# Designing a nanobody against Funneliformis 16453_t:CDS:1

The target is 16453_t:CDS:1 from Funneliformis, possibly one domain of it: MNYLNTVNSNIHTAEAIFENPSKLPTVITGHIRFTSISQNKTNVSGKLDSGIFDQEAAYYHFKIIDRSKKLIYDLTADGLTEWSVKVPGTTSFQHDFDKLPIIEIVDQFFEVNHSKKGTVGMTMIKPI

The starting nanobody, numbered sequentially along its chain: QVQLVESGGRLVQTGGSLRLSCAASGDTSNLQIIGWFRQAPGKEREFVAAINLILDSTYYADSVAGRFTISRDNAKNTVALQMNSLKPEDTAIYYCAADDLYRGYGVFVYWGQGTQVTVSS

Here is the predicted structure of the unmutated complex.
Amino acid sequence: MNYLNTVNSNIHTAEAIFENPSKLPTVITGHIRFTSISQNKTNVSGKLDSGIFDQEAAYYHFKIIDRSKKLIYDLTADGLTEWSVKVPGTTSFQHDFDKLPIIEIVDQFFEVNHSKKGTVGMTMIKPI
Amino acid sequence: QVQLVESGGRLVQTGGSLRLSCAASGDTSNLQIIGWFRQAPGKEREFVAAINLILDSTYYADSVAGRFTISRDNAKNTVALQMNSLKPEDTAIYYCAADDLYRGYGVFVYWGQGTQVTVSS
Repeated sequence: MNYLNTVNSNIHTAEAIFENPSKLPTVITGHIRFTSISQNKTNVSGKLDSGIFDQEAAYYHFKIIDRSKKLIYDLTADGLTEWSVKVPGTTSFQHDFDKLPIIEIVDQFFEVNHSKKGTVGMTMIKPI
Repeated sequence: QVQLVESGGRLVQTGGSLRLSCAASGDTSNLQIIGWFRQAPGKEREFVAAINLILDSTYYADSVAGRFTISRDNAKNTVALQMNSLKPEDTAIYYCAADDLYRGYGVFVYWGQGTQVTVSS
């Protein structure tokens, strides 16, 4: 029973923000918001603004991974699929996930993975 | 934990060519983008060129496009900048820089100490 002293978490929202301060043209940019619906349910919504170079949406996968790149949750496989490529980014997307407690994803990483190129974007999920 | 070391800077004549090299050491497994920046006396540091190691794509500032070429040695995480048709305005300290995947993709957080390039008339 090595819980948690933890966190008396009041975390209701978190975000992953992809920034490009060096203004390089193929770097992923965008904003992903995570909003707790209940203790085990989270809405994930967002949009990528740049860094999408492939017209084929099926090559892109959104994932949550830990600091060692171990998969925590495959958002695309579990329903985050209602979006299109709109070069240089995406249309807006959102999905409600029934088994995704927001506390388990804070301080983990939101990953954009291209099935042929690997990780093309990765940034920390931070509480708001 | 990553160290970047530039080499190759020297005095050259206008119209000449020069090759800079950037060697990365330490825990380089999470480097995604390596680039070159330069700073002339009294000016802000400016972007010169970058290579995205994931996409194998290259990017150049307008002021150097067509004259400079960035390339990599896949075996060593070593990146070179070939500079042709050099002009006096290319005189600057040239810095190698790299990102770290965990600190932000495309966010340059590692910097070398720089190598001086001087282009004489």

All structures and binding outcomes here are computed predictions, not measurements.

## 1. Positions 54 and 105

What does Ile54→Arg/Tyr105→Leu do to the starting design? The mutant ranks lower, with no reliable pose. In CDR2, Ile54 lies against target Lys117, which could repel an arginine. In CDR3, Tyr105 covers target Val27, Val120 and Gly121, a surface the smaller leucine may fill poorly. Either mutation could be responsible.

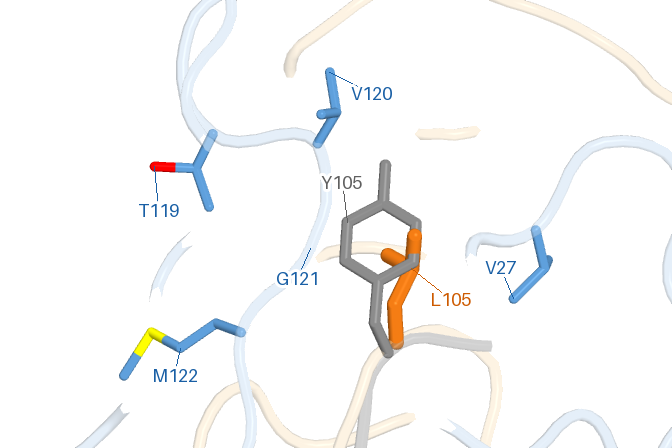
Tyr105→Leu near target Val27, Val120 and Gly121, with the old side chain gray, the new one orange and target residues blue. Dashes in these pictures mark polar contacts in a single prediction; the text follows the consensus of the predictions, so the two can differ.

## 2. Position 102

How does Tyr102→Arg in CDR3 fare? It is predicted to bind far worse. The tyrosine hydrogen-bonds to the backbone of target Arg67 and packs against Arg67, Lys69, Phe109 and Met122. The mutant's placement is uncertain, but a positive charge probably suits neither the basic nor the hydrophobic neighbors.

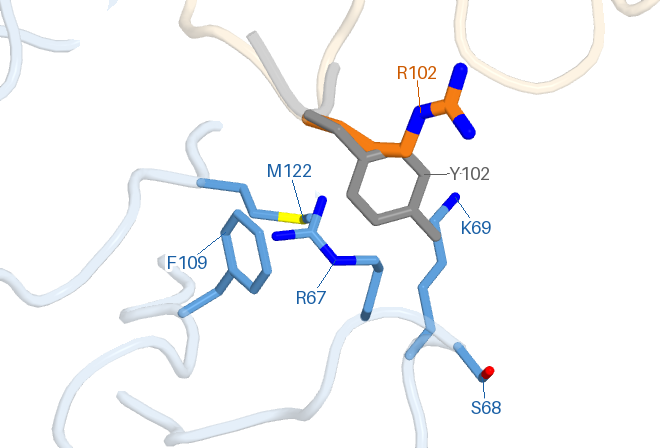
Tyr102→Arg, overlaid on the earlier pose, near target Arg67, Lys69, Phe109 and Met122.

## 3. Positions 57 and 59

What follows from Ser57→His/Tyr59→Arg in CDR2? Predicted affinity falls sharply, and no clear binding arrangement emerges. Ser57 only grazes target Thr26, whereas Tyr59 hydrogen-bonds to it and lies along the target's Leu24–Thr26 loop segment. Replacing that ring with a charged chain may be costly, though histidine could contribute.

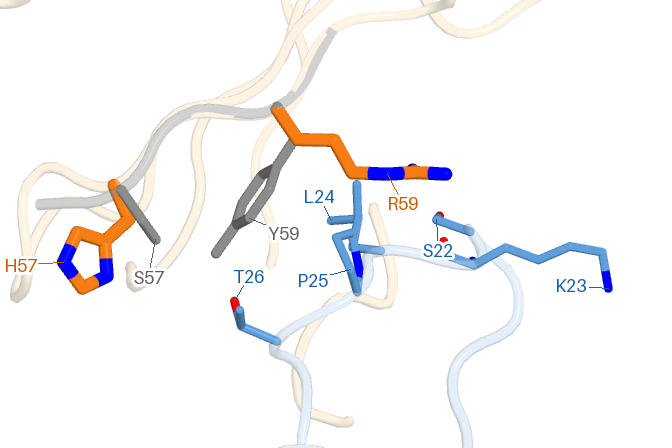
Ser57→His/Tyr59→Arg, overlaid on the earlier pose, beside target Leu24, Pro25 and Thr26.

## 4. Positions 54 and 102

Where does Ile54→Val/Tyr102→Leu rank? Far higher, so it becomes the current lead. Val54 retains the contact with target Lys117. Leu102 keeps target Arg67 and Phe109 but gives up Lys69, Met122 and the hydrogen bond. Meanwhile, binder Tyr105 gains packing on target Phe18 and Ile28 and a hydrogen bond to the Ile28 backbone. Smaller side chains may let CDR3 settle more snugly, but neither mutation can be credited alone.

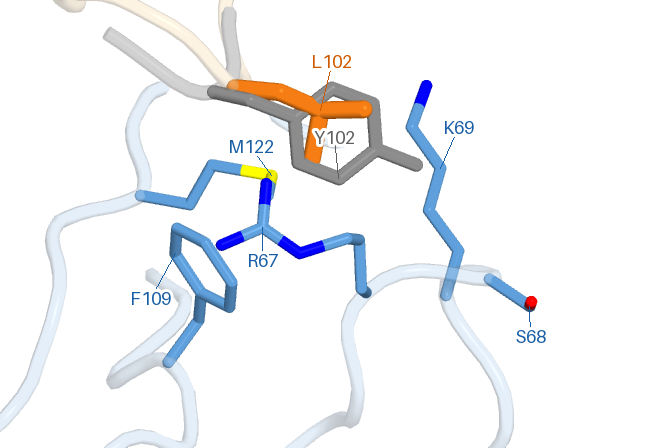
Tyr102→Leu beside target Arg67, Lys69, Phe109 and Met122.

## 5. Position 32

What is the effect of Gln32→Leu in CDR1? It is predicted to be very harmful, leaving the pose unresolved. The glutamine hydrogen-bonds to the backbone of target Thr119. Leucine's side chain cannot, so it probably removes an anchor on that strand.

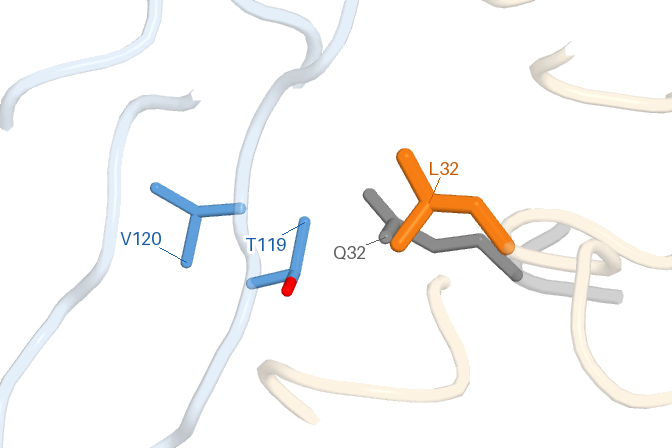
Gln32→Leu near target Thr119 and Val120.

## 6. Position 33

And Ile33→Leu, also in CDR1? This is a much poorer predicted binder. Isoleucine packs against target Leu24, while leucine only brushes Leu24 and Val27. Binder Gln32 also shifts its backbone partner from target Thr119 to Val120. The two side chains are isomers, so branching shape appears to matter here.

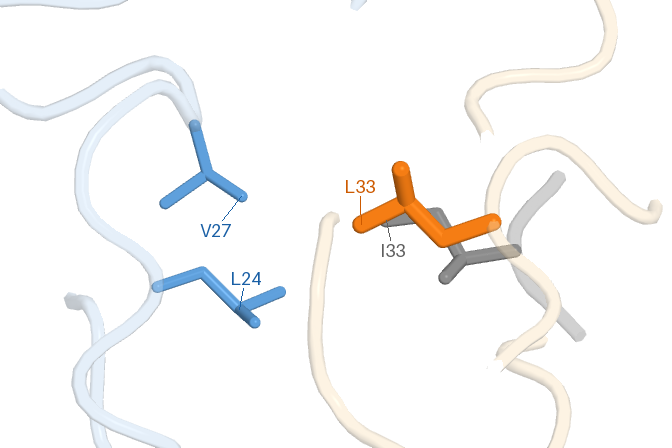
Ile33→Leu beside target Leu24 and Val27.

## 7. Positions 59 and 102

How does Tyr59→Gln/Leu102→Ile compare? It is predicted to be harmless but no improvement, so the current lead stays. Gln59 loses target Thr26, keeps Pro25 and picks up Leu24. Ile102 adds target Met122 to Arg67 and Phe109, while binder Leu55 loses target Lys117. Both positions seem to allow some variation, though gains and losses may cancel.

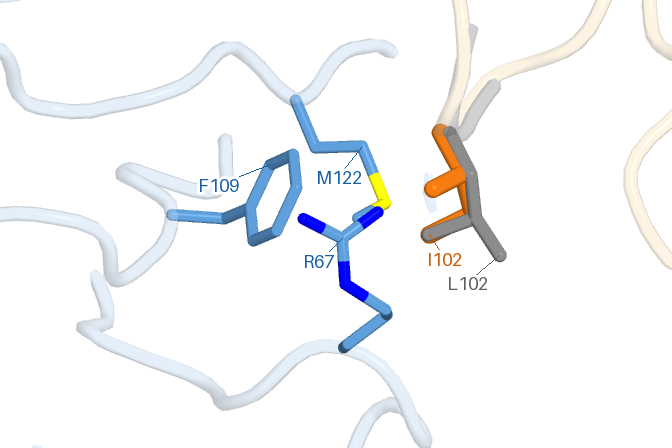
Leu102→Ile beside target Arg67, Phe109 and Met122.

## 8. Positions 102 and 105

What happens with Leu102→Pro/Tyr105→Ile? The mutant is predicted to bind worse. Pro102 keeps leucine's contacts and adds target Met122. Ile105 holds only target Val27 and Gly121, losing Phe18, Ile28, Val120 and hydrogen bonds to the backbones of the latter two. That shrunken footprint is a likely cause, although proline may also strain CDR3.

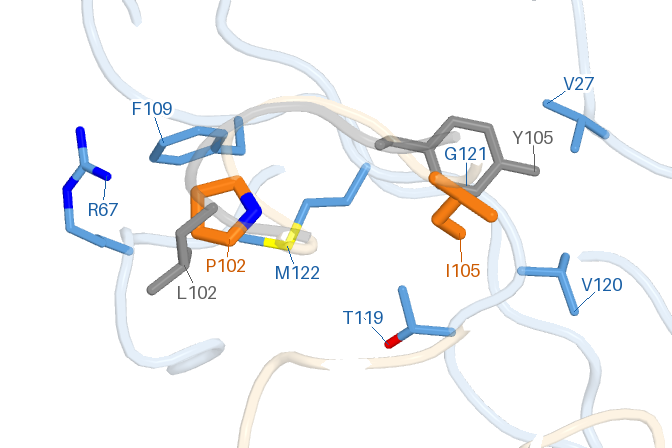
Leu102→Pro/Tyr105→Ile near target Val27, Arg67, Phe109, Gly121 and Met122.

## 9. Positions 32 and 102

Where does Gln32→Tyr/Leu102→Asp land? Far lower in the ranking, without a dependable pose. Tyrosine may be unable to reproduce glutamine's bond to the target Thr119 backbone. Aspartate could in principle pair with target Arg67, but it puts a charge where leucine packs on Phe109. The two effects cannot be separated.

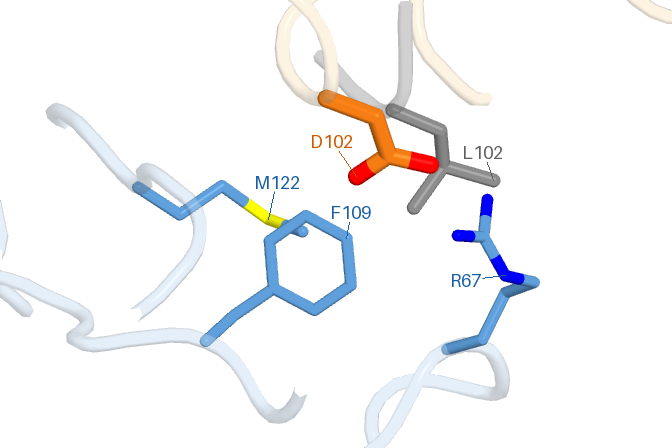
Leu102→Asp, overlaid on the earlier pose, near target Arg67, Phe109 and Met122.

## 10. Position 33

What does Ile33→Tyr bring? A steep fall in predicted affinity, and the complex can no longer be placed with confidence. The ring may be too large for isoleucine's space against target Leu24. Together with the leucine mutant, this suggests a closely fitted position.

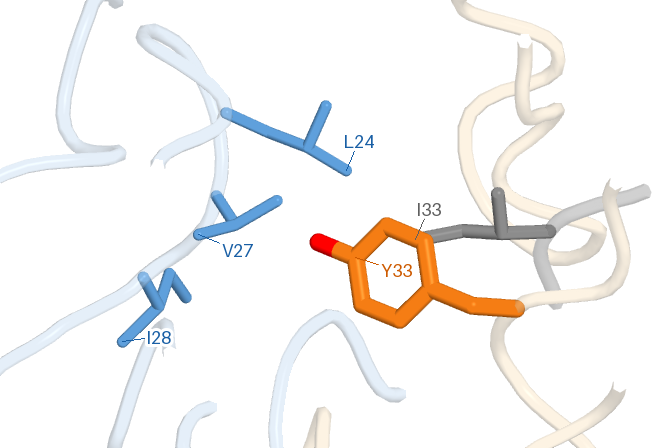
Ile33→Tyr near target Leu24, Val27 and Ile28.

## 11. Position 99

How does Asp99→Ile in CDR3 turn out? It is predicted to be helpful and joins the current lead. Aspartate has no consistent target contact, and isoleucine only skims target Ser22 and Leu24. Binder Asn52 gains a hydrogen bond to target Thr26, Tyr59 trades Thr26 for Leu24, and Gln32 switches to the Val120 backbone. Removing a charge near the hydrophobic Leu24 may be what helps.

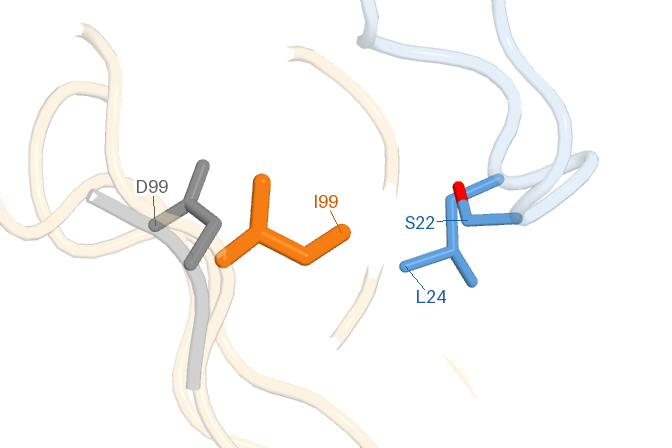
Asp99→Ile near target Ser22 and Leu24.

## 12. Positions 55 and 103

What about Leu55→Ile/Arg103→Ile? This mutant is a better predicted binder, and both mutations are carried forward. In CDR2, Ile55 keeps target Thr26 and Lys117 and adds Phe53, a suitable hydrophobic partner. In CDR3, neither residue at 103 steadily touches the target, and binder Leu102 loses a contact with target Met122. The added packing may help, but an indirect effect from 103 remains possible.

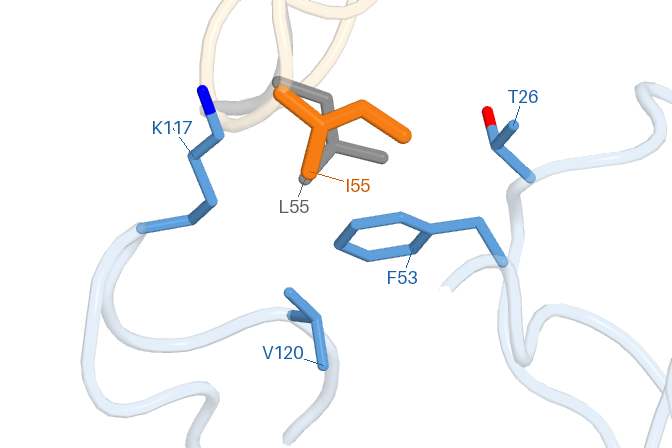
Leu55→Ile beside target Thr26, Phe53 and Lys117.

## 13. Positions 55 and 105

What comes of Ile55→Leu/Tyr105→Asn? It ranks far lower. Leu55 touches the same residues as isoleucine, which points suspicion at 105. Asparagine hydrogen-bonds to the backbones of target Ile17 and Glu19, but forfeits tyrosine's Ile28 bond and its packing on Phe18, Val27 and Gly121. Binder Gly106 also loses its backbone bond with target Ser22, while Tyr59 regains its bond to Thr26. The new polar contacts apparently cannot replace the ring.

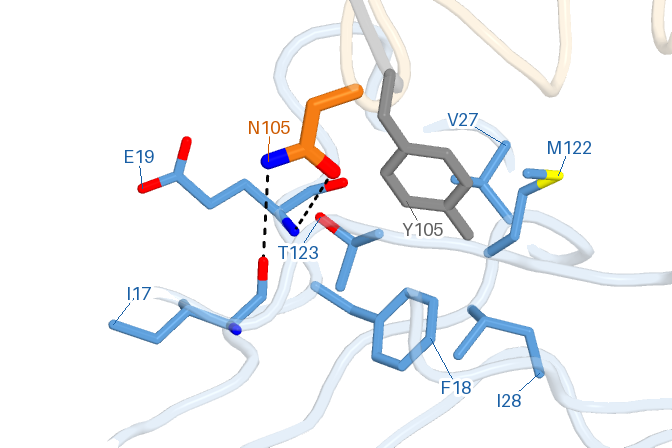
Tyr105→Asn near target Ile17, Phe18, Glu19, Val27 and Ile28.

## 14. Position 57

What difference does Ser57→Asp make? Predicted affinity is essentially unchanged, and the mutation is not kept. Serine's faint contact with target Thr26 disappears. Binder Ile33, Asn52 and Tyr59 gain contacts with that threonine as Ile55 loses its own. Position 57 seems peripheral enough to accept a negative charge.

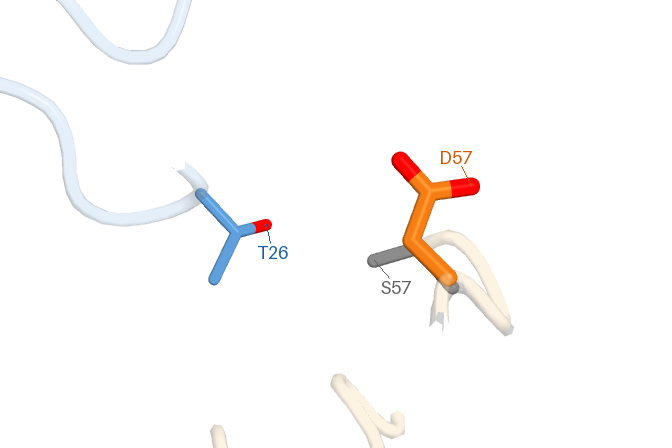
Ser57→Asp near target Thr26.

## 15. Positions 52 and 55

How does Asn52→Arg/Ile55→Tyr in CDR2 perform? It is predicted to bind much worse, with no settled pose. Asn52 hydrogen-bonds to target Thr26, and Ile55 fits among Thr26, Phe53 and Lys117. Both replacements are larger, so either could crowd this site.

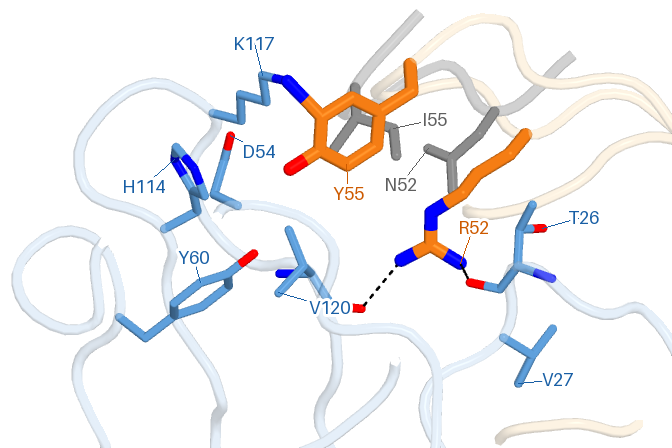
Asn52→Arg/Ile55→Tyr, overlaid on the earlier pose, near target Thr26, Val27 and Lys117.

## 16. Positions 54 and 105

What results from Val54→Tyr/Tyr105→Asp? Predicted affinity drops heavily, and the binding arrangement is uncertain. Tyrosine adds bulk where valine meets target Lys117. Aspartate replaces the ring over target Phe18, Val27 and Gly121 with a charge, probably a poor match, though either mutation may contribute.

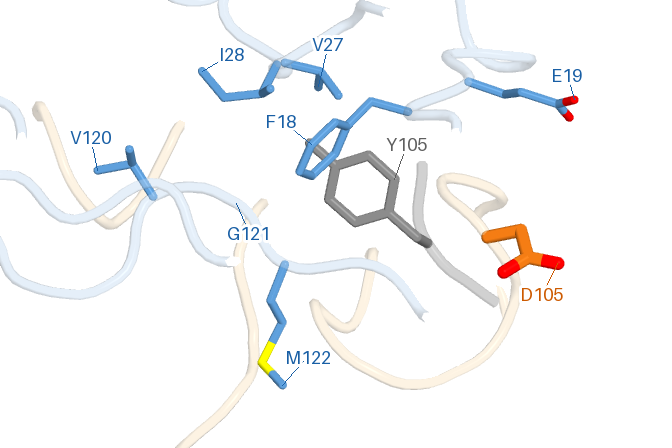
Tyr105→Asp near target Phe18, Val27, Ile28 and Gly121.

## What this target wants

The best design carries Ile54→Val/Leu55→Ile/Asp99→Ile/Tyr102→Leu/Arg103→Ile, ranks far higher than the start and has a confidently predicted interface: QVQLVESGGRLVQTGGSLRLSCAASGDTSNLQIIGWFRQAPGKEREFVAAINLVIDSTYYADSVAGRFTISRDNAKNTVALQMNSLKPEDTAIYYCAAIDLLIGYGVFVYWGQGTQVTVSS

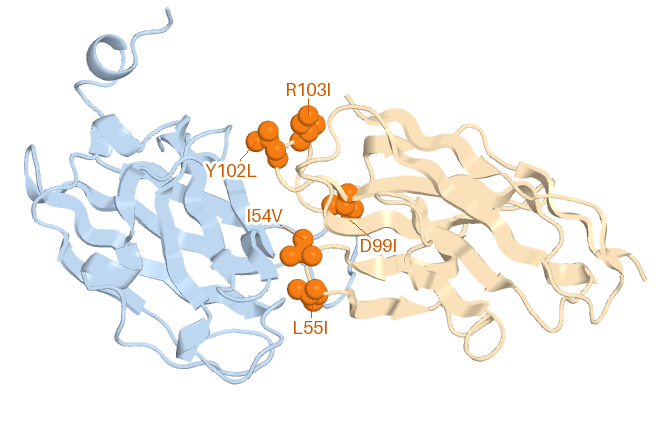
The final complex, with the target pale blue, the binder pale orange and the changed side chains as orange spheres.

The predictions favor hydrophobic packing around target Leu24, supplied by binder Ile33, Phe47, Ala50, Tyr59 and Phe108. Of these, position 33 prefers isoleucine to leucine or tyrosine, and isoleucine also beats aspartate at nearby 99.

In CDR3, they favor tyrosine at 105, covering target Phe18, Val27 and Gly121 and bonding to the Ile28 backbone. Every mutant replacing it ranks lower, though each carries a second mutation. Position 102 suits leucine or isoleucine against target Arg67 and Phe109. In CDR2, compact hydrophobic residues at 54 and 55 suit target Lys117 and Phe53.

The modelled polar anchors include binder Gln32 to the target Val120 backbone, Asn52 to Thr26 and the Gly106 backbone to Ser22. The predictions argue against losing Gln32 or placing arginine at 102 and, less certainly, against bulky residues at 52, 54 and 55 or charges at 59 and 105.